# Ranking minibinder variants against IagB

The target was invasion protein IagB from Tatumella.

Target sequence: MDRGLLCFLLLLSWPGCAADCFEQAARHYHLNADLLRAISQVESQGEAGSIGLNRDAQGRVISRDYGLMQINSTHIAALIREHRIHQATDLLRDPCLNIDTGAGILARHLSYCGNNWACLATYNTGFLQGRDQARRRYIHKVYLAYMMYSQRKAG

Starting binder sequence: VDYSKMNRAELEKANAELEAKVQKLMAQHGDGKKGEKPTPAHMVEAVEIVAKINEIIDLLDAM

Predicted complex (target, then binder):
Amino acid sequence: MDRGLLCFLLLLSWPGCAADCFEQAARHYHLNADLLRAISQVESQGEAGSIGLNRDAQGRVISRDYGLMQINSTHIAALIREHRIHQATDLLRDPCLNIDTGAGILARHLSYCGNNWACLATYNTGFLQGRDQARRRYIHKVYLAYMMYSQRKAG
Amino acid sequence: VDYSKMNRAELEKANAELEAKVQKLMAQHGDGKKGEKPTPAHMVEAVEIVAKINEIIDLLDAM
Repeated sequence: MDRGLLCFLLLLSWPGCAADCFEQAARHYHLNADLLRAISQVESQGEAGSIGLNRDAQGRVISRDYGLMQINSTHIAALIREHRIHQATDLLRDPCLNIDTGAGILARHLSYCGNNWACLATYNTGFLQGRDQARRRYIHKVYLAYMMYSQRKAG
Repeated sequence: VDYSKMNRAELEKANAELEAKVQKLMAQHGDGKKGEKPTPAHMVEAVEIVAKINEIIDLLDAM
């Protein structure tokens, strides 16, 4: 009993668990790990249990965003079909799965519109037109967070 | 500079100039590519520029 609890607490206390997941996903998709950390900070403030609610004009919930990378519920059917998850809440319990899923989504966006900061913003806004200011606000947030993570490693 | 004393046209011009500056900084850091890391001096400059942009946008939104 105490041995299982102690191991569980030690794993939760290890500072590099989420950091290892970002490095793994970055290698998997040939992305910058600090960029993925920056996106997670902007999307969820690093909160693995974060759930965002998206509402229509009548206030009805039309989709949800899950976990560290705020994975939109529109991806759930495909993830189940691919045997990546059994249910949406798996994206809250498994940080490496969440981060790898988000990195894959980002990689697809970058392959579609280019490996650059402007294209990165589509991770948040999708490809909808008329979103230039929202995309710029998002890019600035991610860029500042990226610089913060890059400075920590350099120092 | 006191942006709260500027009219809409002046704020839009100041914002465009600041956006151009931050775009240059982001491009210097590989625009999301590997290889080039920002320096501490770039960090200070970027934080200041983005804070000014956010202040201008808030003022424009309040009009």

Every structure and effect on binding described here came from computation, not from experiment.

## Round 1: Methionine in place of Glu19

This mutation in the binder's first helix had a negative predicted effect. Glu19 had formed a salt bridge with target Arg136 and a hydrogen bond to target His140. Uncharged methionine probably could not replace these, and the variant could not be placed reliably.

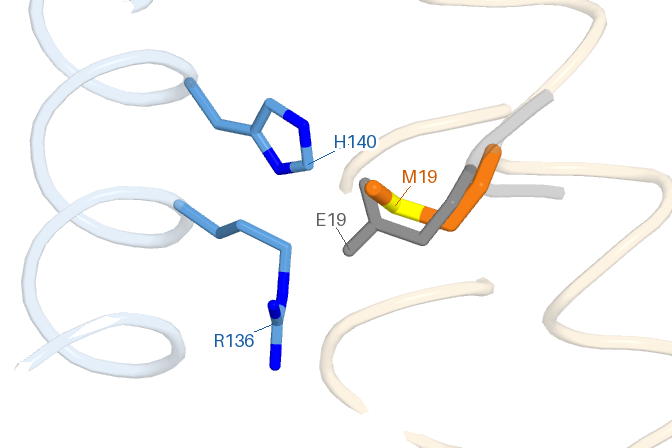
Methionine (orange) in place of Glu19 (gray), with target Arg136 and His140 (blue). Only one of the repeated predictions is pictured each time, with dashes for its possible hydrogen bonds; a bond that most other predictions lack is treated as absent in the text.

## Round 2: Alanine in place of Pro38, glutamate in place of Asp58

The predicted effect was negative. The binder's loop residue Pro38 had rested on target Met147 and Ser150, while Asp58, in the second helix, only grazed target Arg137. Losing proline seemed the likelier cause, but neither mutation was tried alone, and the modelled complex was uncertain.

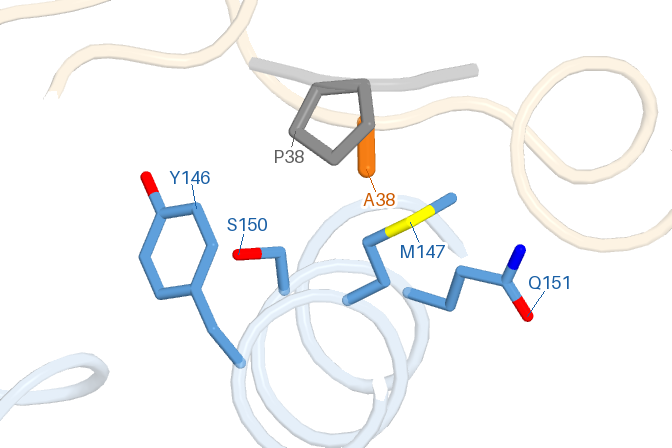
Alanine in place of Pro38, with target Tyr146, Met147, Ser150 and Gln151.

## Round 3: Isoleucine in place of Met26

The prediction was negative for this first-helix mutation. Met26 had nestled against target Trp117, Ile139 and Tyr143. Isoleucine, also hydrophobic but branched near the backbone, may have lacked the reach and flexibility needed; no dependable binding mode emerged.

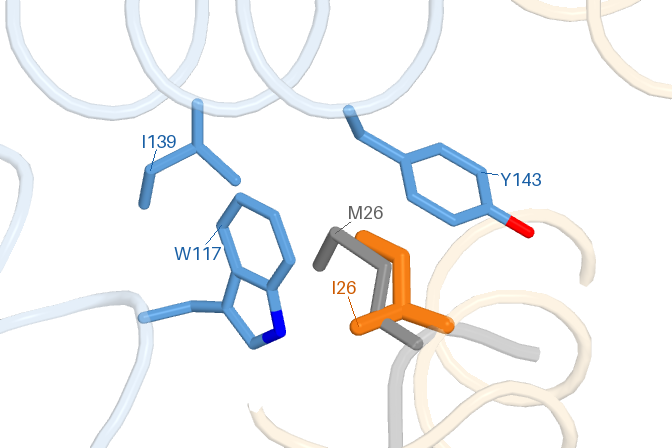
Isoleucine in place of Met26, with target Trp117, Ile139 and Tyr143.

## Round 4: Leucine in place of Ile57

This second-helix mutation was neutral in prediction and was not kept. Leucine preserved isoleucine's contact with target Arg137 and added target Gln133. Binder Asp58 gained a salt bridge to that arginine, but binder Val22 lost contact with target His140, perhaps offsetting the gains.

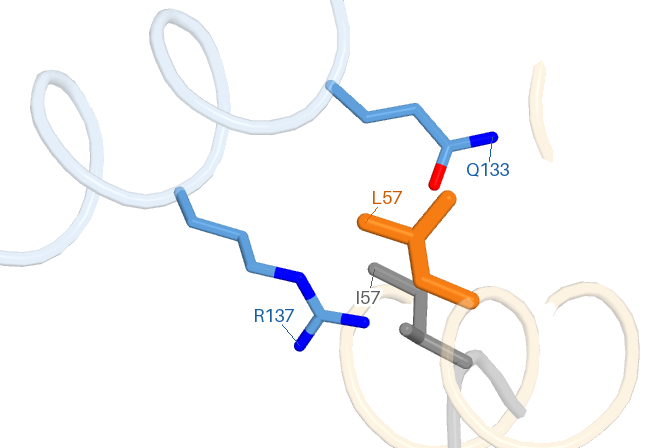
Leucine in place of Ile57, with target Gln133 and Arg137.

## Round 5: Glutamate in place of Asp31, asparagine in place of Gly32

Predicted binding was essentially unchanged, and both loop mutations were dropped. Asp31 had leaned on target Asn116, whereas glutamate merely brushed target Leu35 and Asn115. Binder position 32 hardly reached target Asn115 before or after.

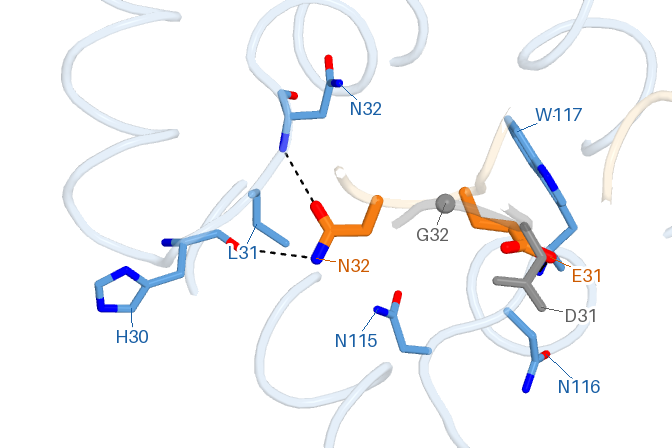
Glutamate and asparagine in place of Asp31 and Gly32, with target residues including Asn115, Asn116 and Trp117.

## Round 6: Tyrosine in place of Lys33, methionine in place of Pro38

Together, these loop mutations had a negative predicted effect and left the binder's placement doubtful. Lys33 had only skimmed target Asn115. Pro38's rigid ring may have shaped the loop against target Met147 and Ser150, though its role was not isolated.

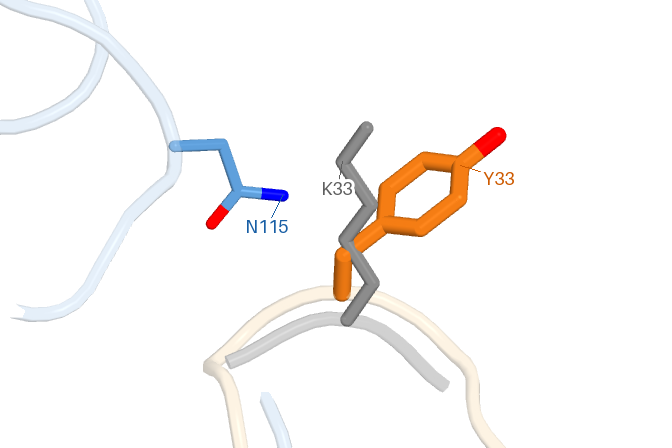
Tyrosine in place of Lys33, with target Asn115.

## Round 7: Glutamate in place of Leu25

The computed effect was negative, with no trustworthy complex. Leu25, in the first helix, had made only glancing contact with target Tyr143, so the contacts did not explain the result.

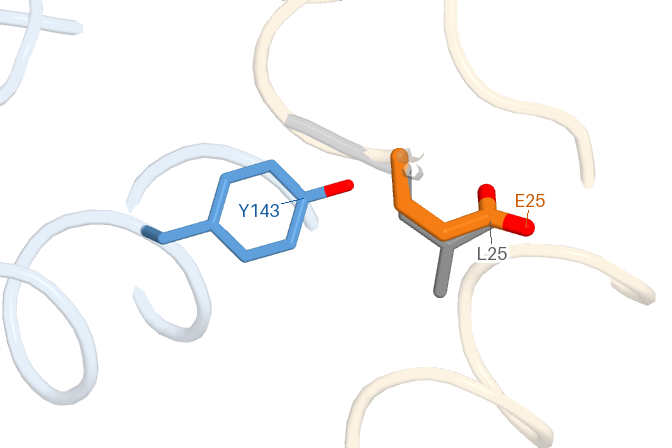
Glutamate in place of Leu25, with target Tyr143.

## Round 8: Threonine in place of Met26

Threonine drew a negative prediction. Short, branched and polar, it probably could not fill methionine's space against target Trp117, Ile139 and Tyr143, although the model was too uncertain to show this.

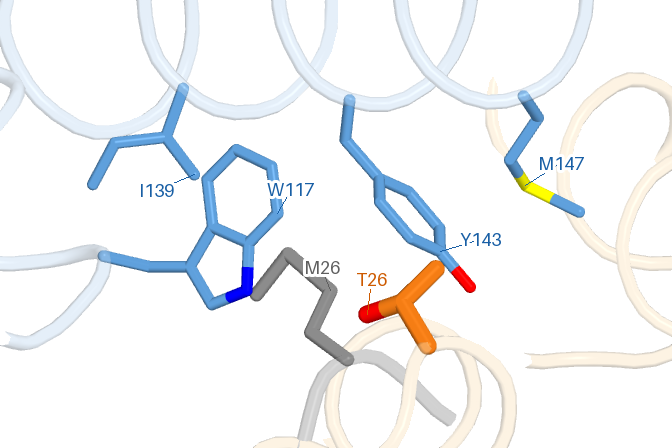
Threonine in place of Met26, overlaid on the earlier design's pose, with target Trp117, Ile139, Tyr143 and Met147.

## Round 9: Isoleucine in place of Glu19, methionine in place of His29

For this first-helix pair, the predicted effect was negative. Glu19 had bonded to target Arg136 and His140, and His29 had both touched and hydrogen-bonded to target Tyr143. Losing either polar side chain could explain why no convincing complex emerged. The starting binder remained the best design so far.

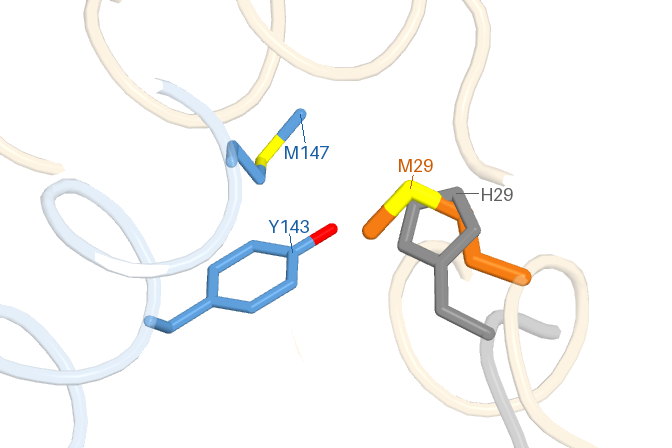
Methionine in place of His29, overlaid on the earlier design's pose, with target Tyr143 and Met147.

## Round 10: Phenylalanine in place of Ile57

A strongly positive predicted effect made this the best design so far. Where isoleucine had met target Arg137, phenylalanine spanned target Gln133, Arg136 and Arg137. Binder Glu19 gained packing against target Arg136, binder Asp58 a salt bridge to target Arg137, and binder Asp61 a hydrogen bond to target Gln133, while binder Met43 left target Gln151.

Leucine had also reached target Gln133 and brought the same salt bridge, without benefit. The difference therefore plausibly lay in reaching target Arg136, since flat aromatic rings pack well against arginine.

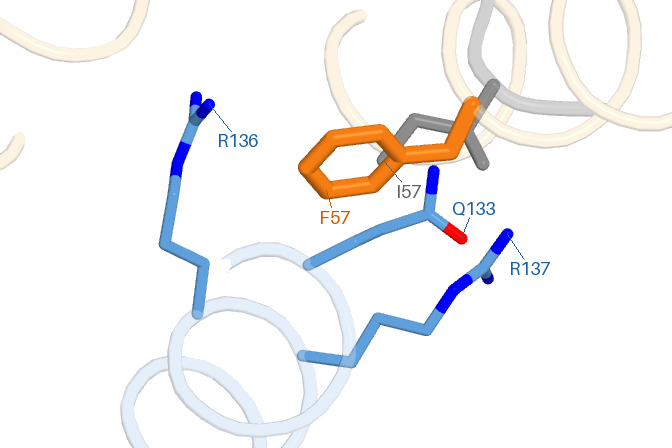
Phenylalanine in place of Ile57, with target Gln133, Arg136 and Arg137.

## Round 11: Phenylalanine in place of Met26

Here the predicted effect was strongly negative, and the binder found no reliable position. A rigid ring may have been too bulky for the space methionine occupied among target Trp117, Ile139 and Tyr143.

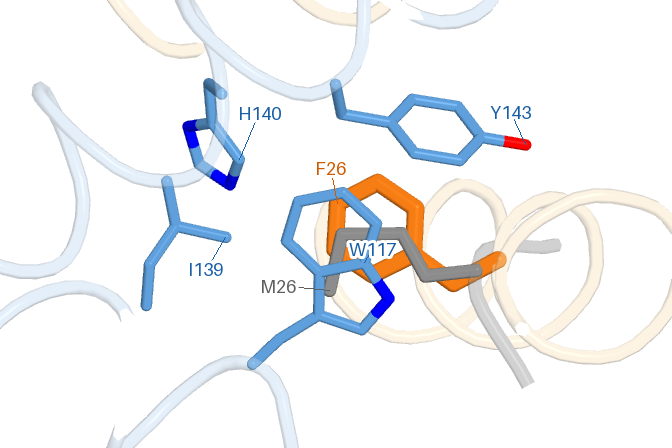
Phenylalanine in place of Met26, with target Trp117, Ile139, His140 and Tyr143.

## Round 12: Serine in place of Pro38, leucine in place of Asp61

The prediction was sharply negative. The pair removed the proline that lay against target Met147 and Ser150, along with the second-helix carboxylate that bonded to target Gln133 and Arg137. Either loss could have mattered, and the new contacts could not be established.

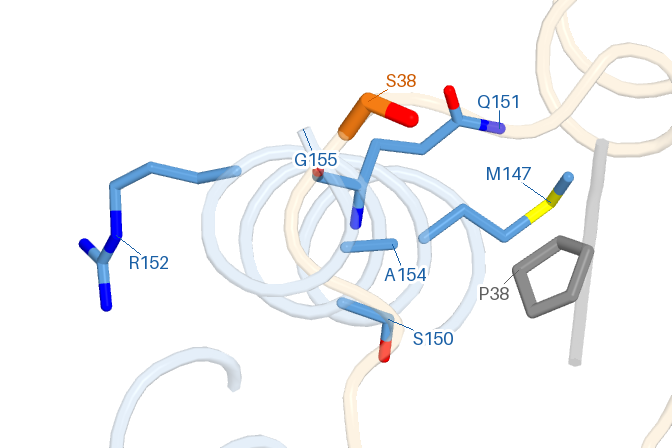
Serine in place of Pro38, overlaid on the earlier design's pose, with target residues including Met147, Ser150 and Gln151.

## Round 13: Tryptophan in place of Asp31

This loop mutation had a large positive predicted effect and joined Phe57 in the best design so far. Asp31 had by then rested against target Trp117. Tryptophan kept that contact and spread across target Asn32, Leu35, Leu110, Asn115, Asn116, Leu120 and Tyr146, probably burying a partly hydrophobic patch that neither aspartate nor glutamate could cover.

Elsewhere, binder Leu25 gained packing and a backbone hydrogen bond with target Tyr143, binder Val47 met target Leu144, and binder Met43 lost target Met148.

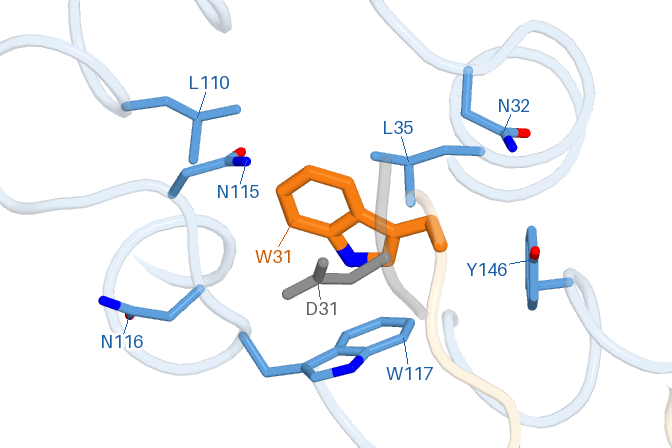
Tryptophan in place of Asp31, with target residues including Asn32, Leu35, Trp117 and Tyr146.

## Round 14: Asparagine in place of Leu25

The predicted effect was neutral, so leucine stayed. Asparagine retained the backbone hydrogen bond with target Tyr143 and traded packing for a side-chain hydrogen bond to it. Among other shifts, binder Trp31 gained a hydrogen bond to target Asn115 but lost target Leu110. Gains and losses apparently balanced.

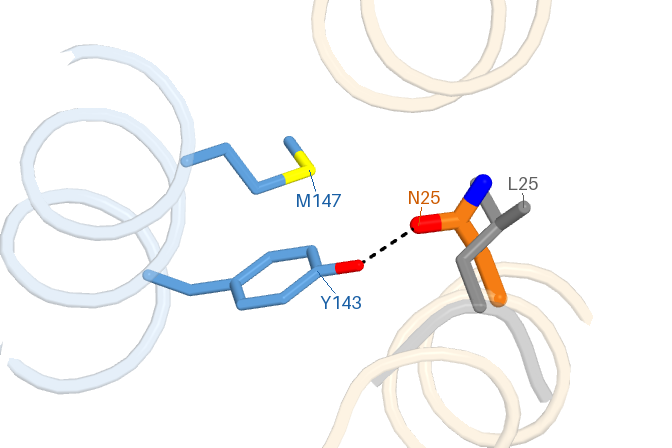
Asparagine in place of Leu25, with target Tyr143 and Met147.

## Round 15: Threonine in place of Met43, phenylalanine in place of Ala46

These second-helix mutations were strongly negative in prediction. On the target, threonine kept Met147, lost Leu144 and hydrogen-bonded to Gln151, while phenylalanine extended alanine's Met147 contact to His140, Tyr143 and Leu144. Binder His42 gained a hydrogen bond to target Tyr143, but binder Val22 and Leu25 lost their hold on that tyrosine. The new contacts may thus have come at the first helix's expense.

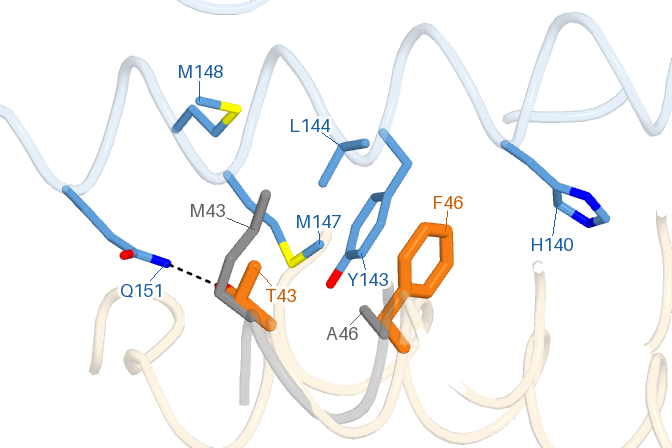
Threonine and phenylalanine in place of Met43 and Ala46, with target residues including Tyr143, Leu144, Met147 and Gln151.

## Round 16: Aspartate in place of Asn15, arginine in place of Val47

The predicted effect was positive, and both mutations entered the best design so far. In the first helix, Asn15 had scarcely reached target Arg136, whereas aspartate formed a salt bridge with it. In the second, arginine lay against target Leu144 as valine had. The binder's loop also gained hydrogen bonds to target Asn32, Asn115 and Tyr146, while losing target Leu110. Charge pairing was a plausible contributor, but neither mutation was tried alone.

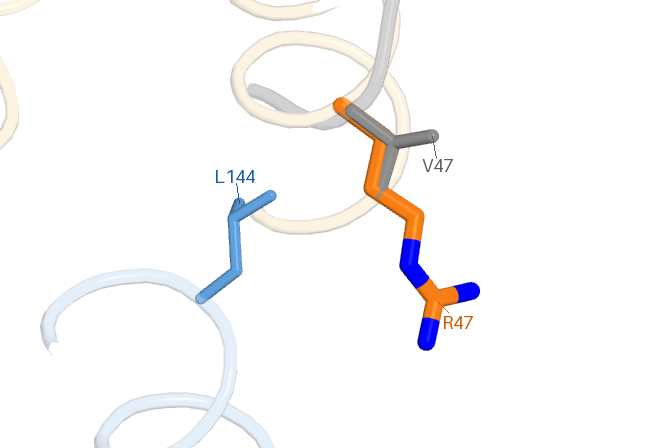
Arginine in place of Val47, with target Leu144.

## Round 17: Tyrosine in place of Trp31

With a neutral predicted effect, this mutation was not adopted. Tyrosine no longer packed against target Asn115 and Asn116, but kept the hydrogen bond to the former and the contacts with target Asn32, Leu35, Trp117, Leu120 and Tyr146. A smaller aromatic side chain with a polar group apparently sufficed.

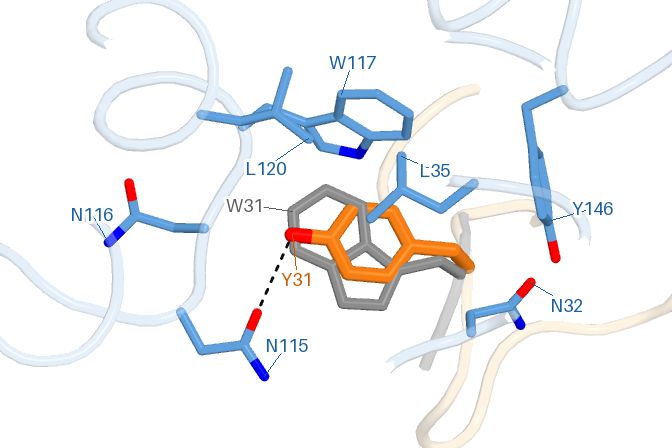
Tyrosine in place of Trp31, with target residues including Leu35, Asn115, Trp117 and Tyr146.

## Round 18: Leucine in place of Met26, glutamate in place of Phe57

This pair's predicted effect was negative. Leucine preserved methionine's contacts with target Trp117, Ile139 and Tyr143. Glutamate exchanged aromatic packing for salt bridges to target Arg136 and Arg137, but binder Asp15 and Glu19 lost theirs to target Arg136, and binder Val22 left target Tyr143. The added acid may have competed with existing ones, although a cost from leucine could not be excluded.

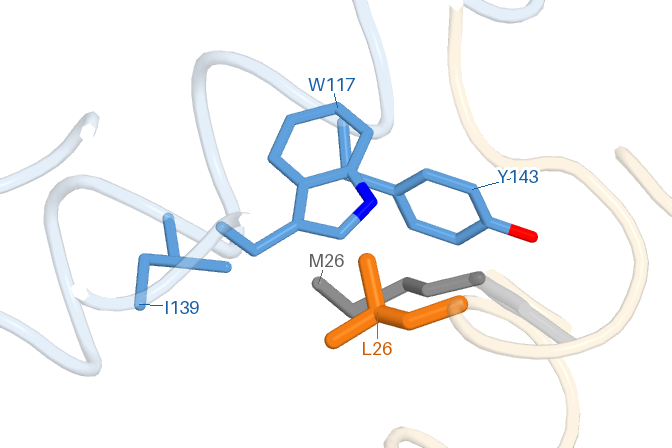
Leucine in place of Met26, with target Trp117, Ile139 and Tyr143.

## The best design overall

The round 16 design ranked highest, far above the start in predicted binding, and its interface was modelled confidently. It carried aspartate in place of Asn15, tryptophan in place of Asp31, arginine in place of Val47 and phenylalanine in place of Ile57.

Final sequence: VDYSKMNRAELEKADAELEAKVQKLMAQHGWGKKGEKPTPAHMVEAREIVAKINEIFDLLDAM

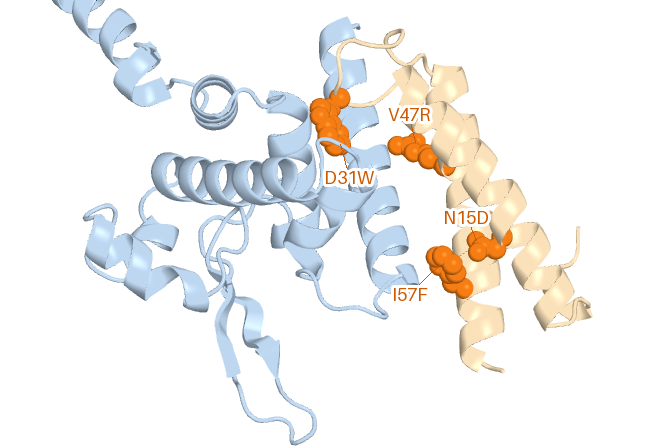
The final complex, with the target pale blue, the binder pale orange and side chains that differ from the start as orange spheres.

## What IagB wants from a binder

The predictions favored aromatic side chains at two binder positions: tryptophan or tyrosine at 31, against target Leu35, Trp117, Leu120 and Tyr146, and phenylalanine at 57, against target Gln133, Arg136 and Arg137. Flexible, hydrophobic methionine suited binder position 26. The favored design also paired acids at binder positions 15 and 19 with target Arg136, and at 58 and 61 with target Arg137.

In the binder, the predictions argued against isoleucine, threonine or phenylalanine at 26, hydrophobic replacements for Glu19, and glutamate at 25. Less firmly, because the mutations came in pairs, they favored keeping Pro38 and Met43, leaving position 46 small, and avoiding another acid at 57.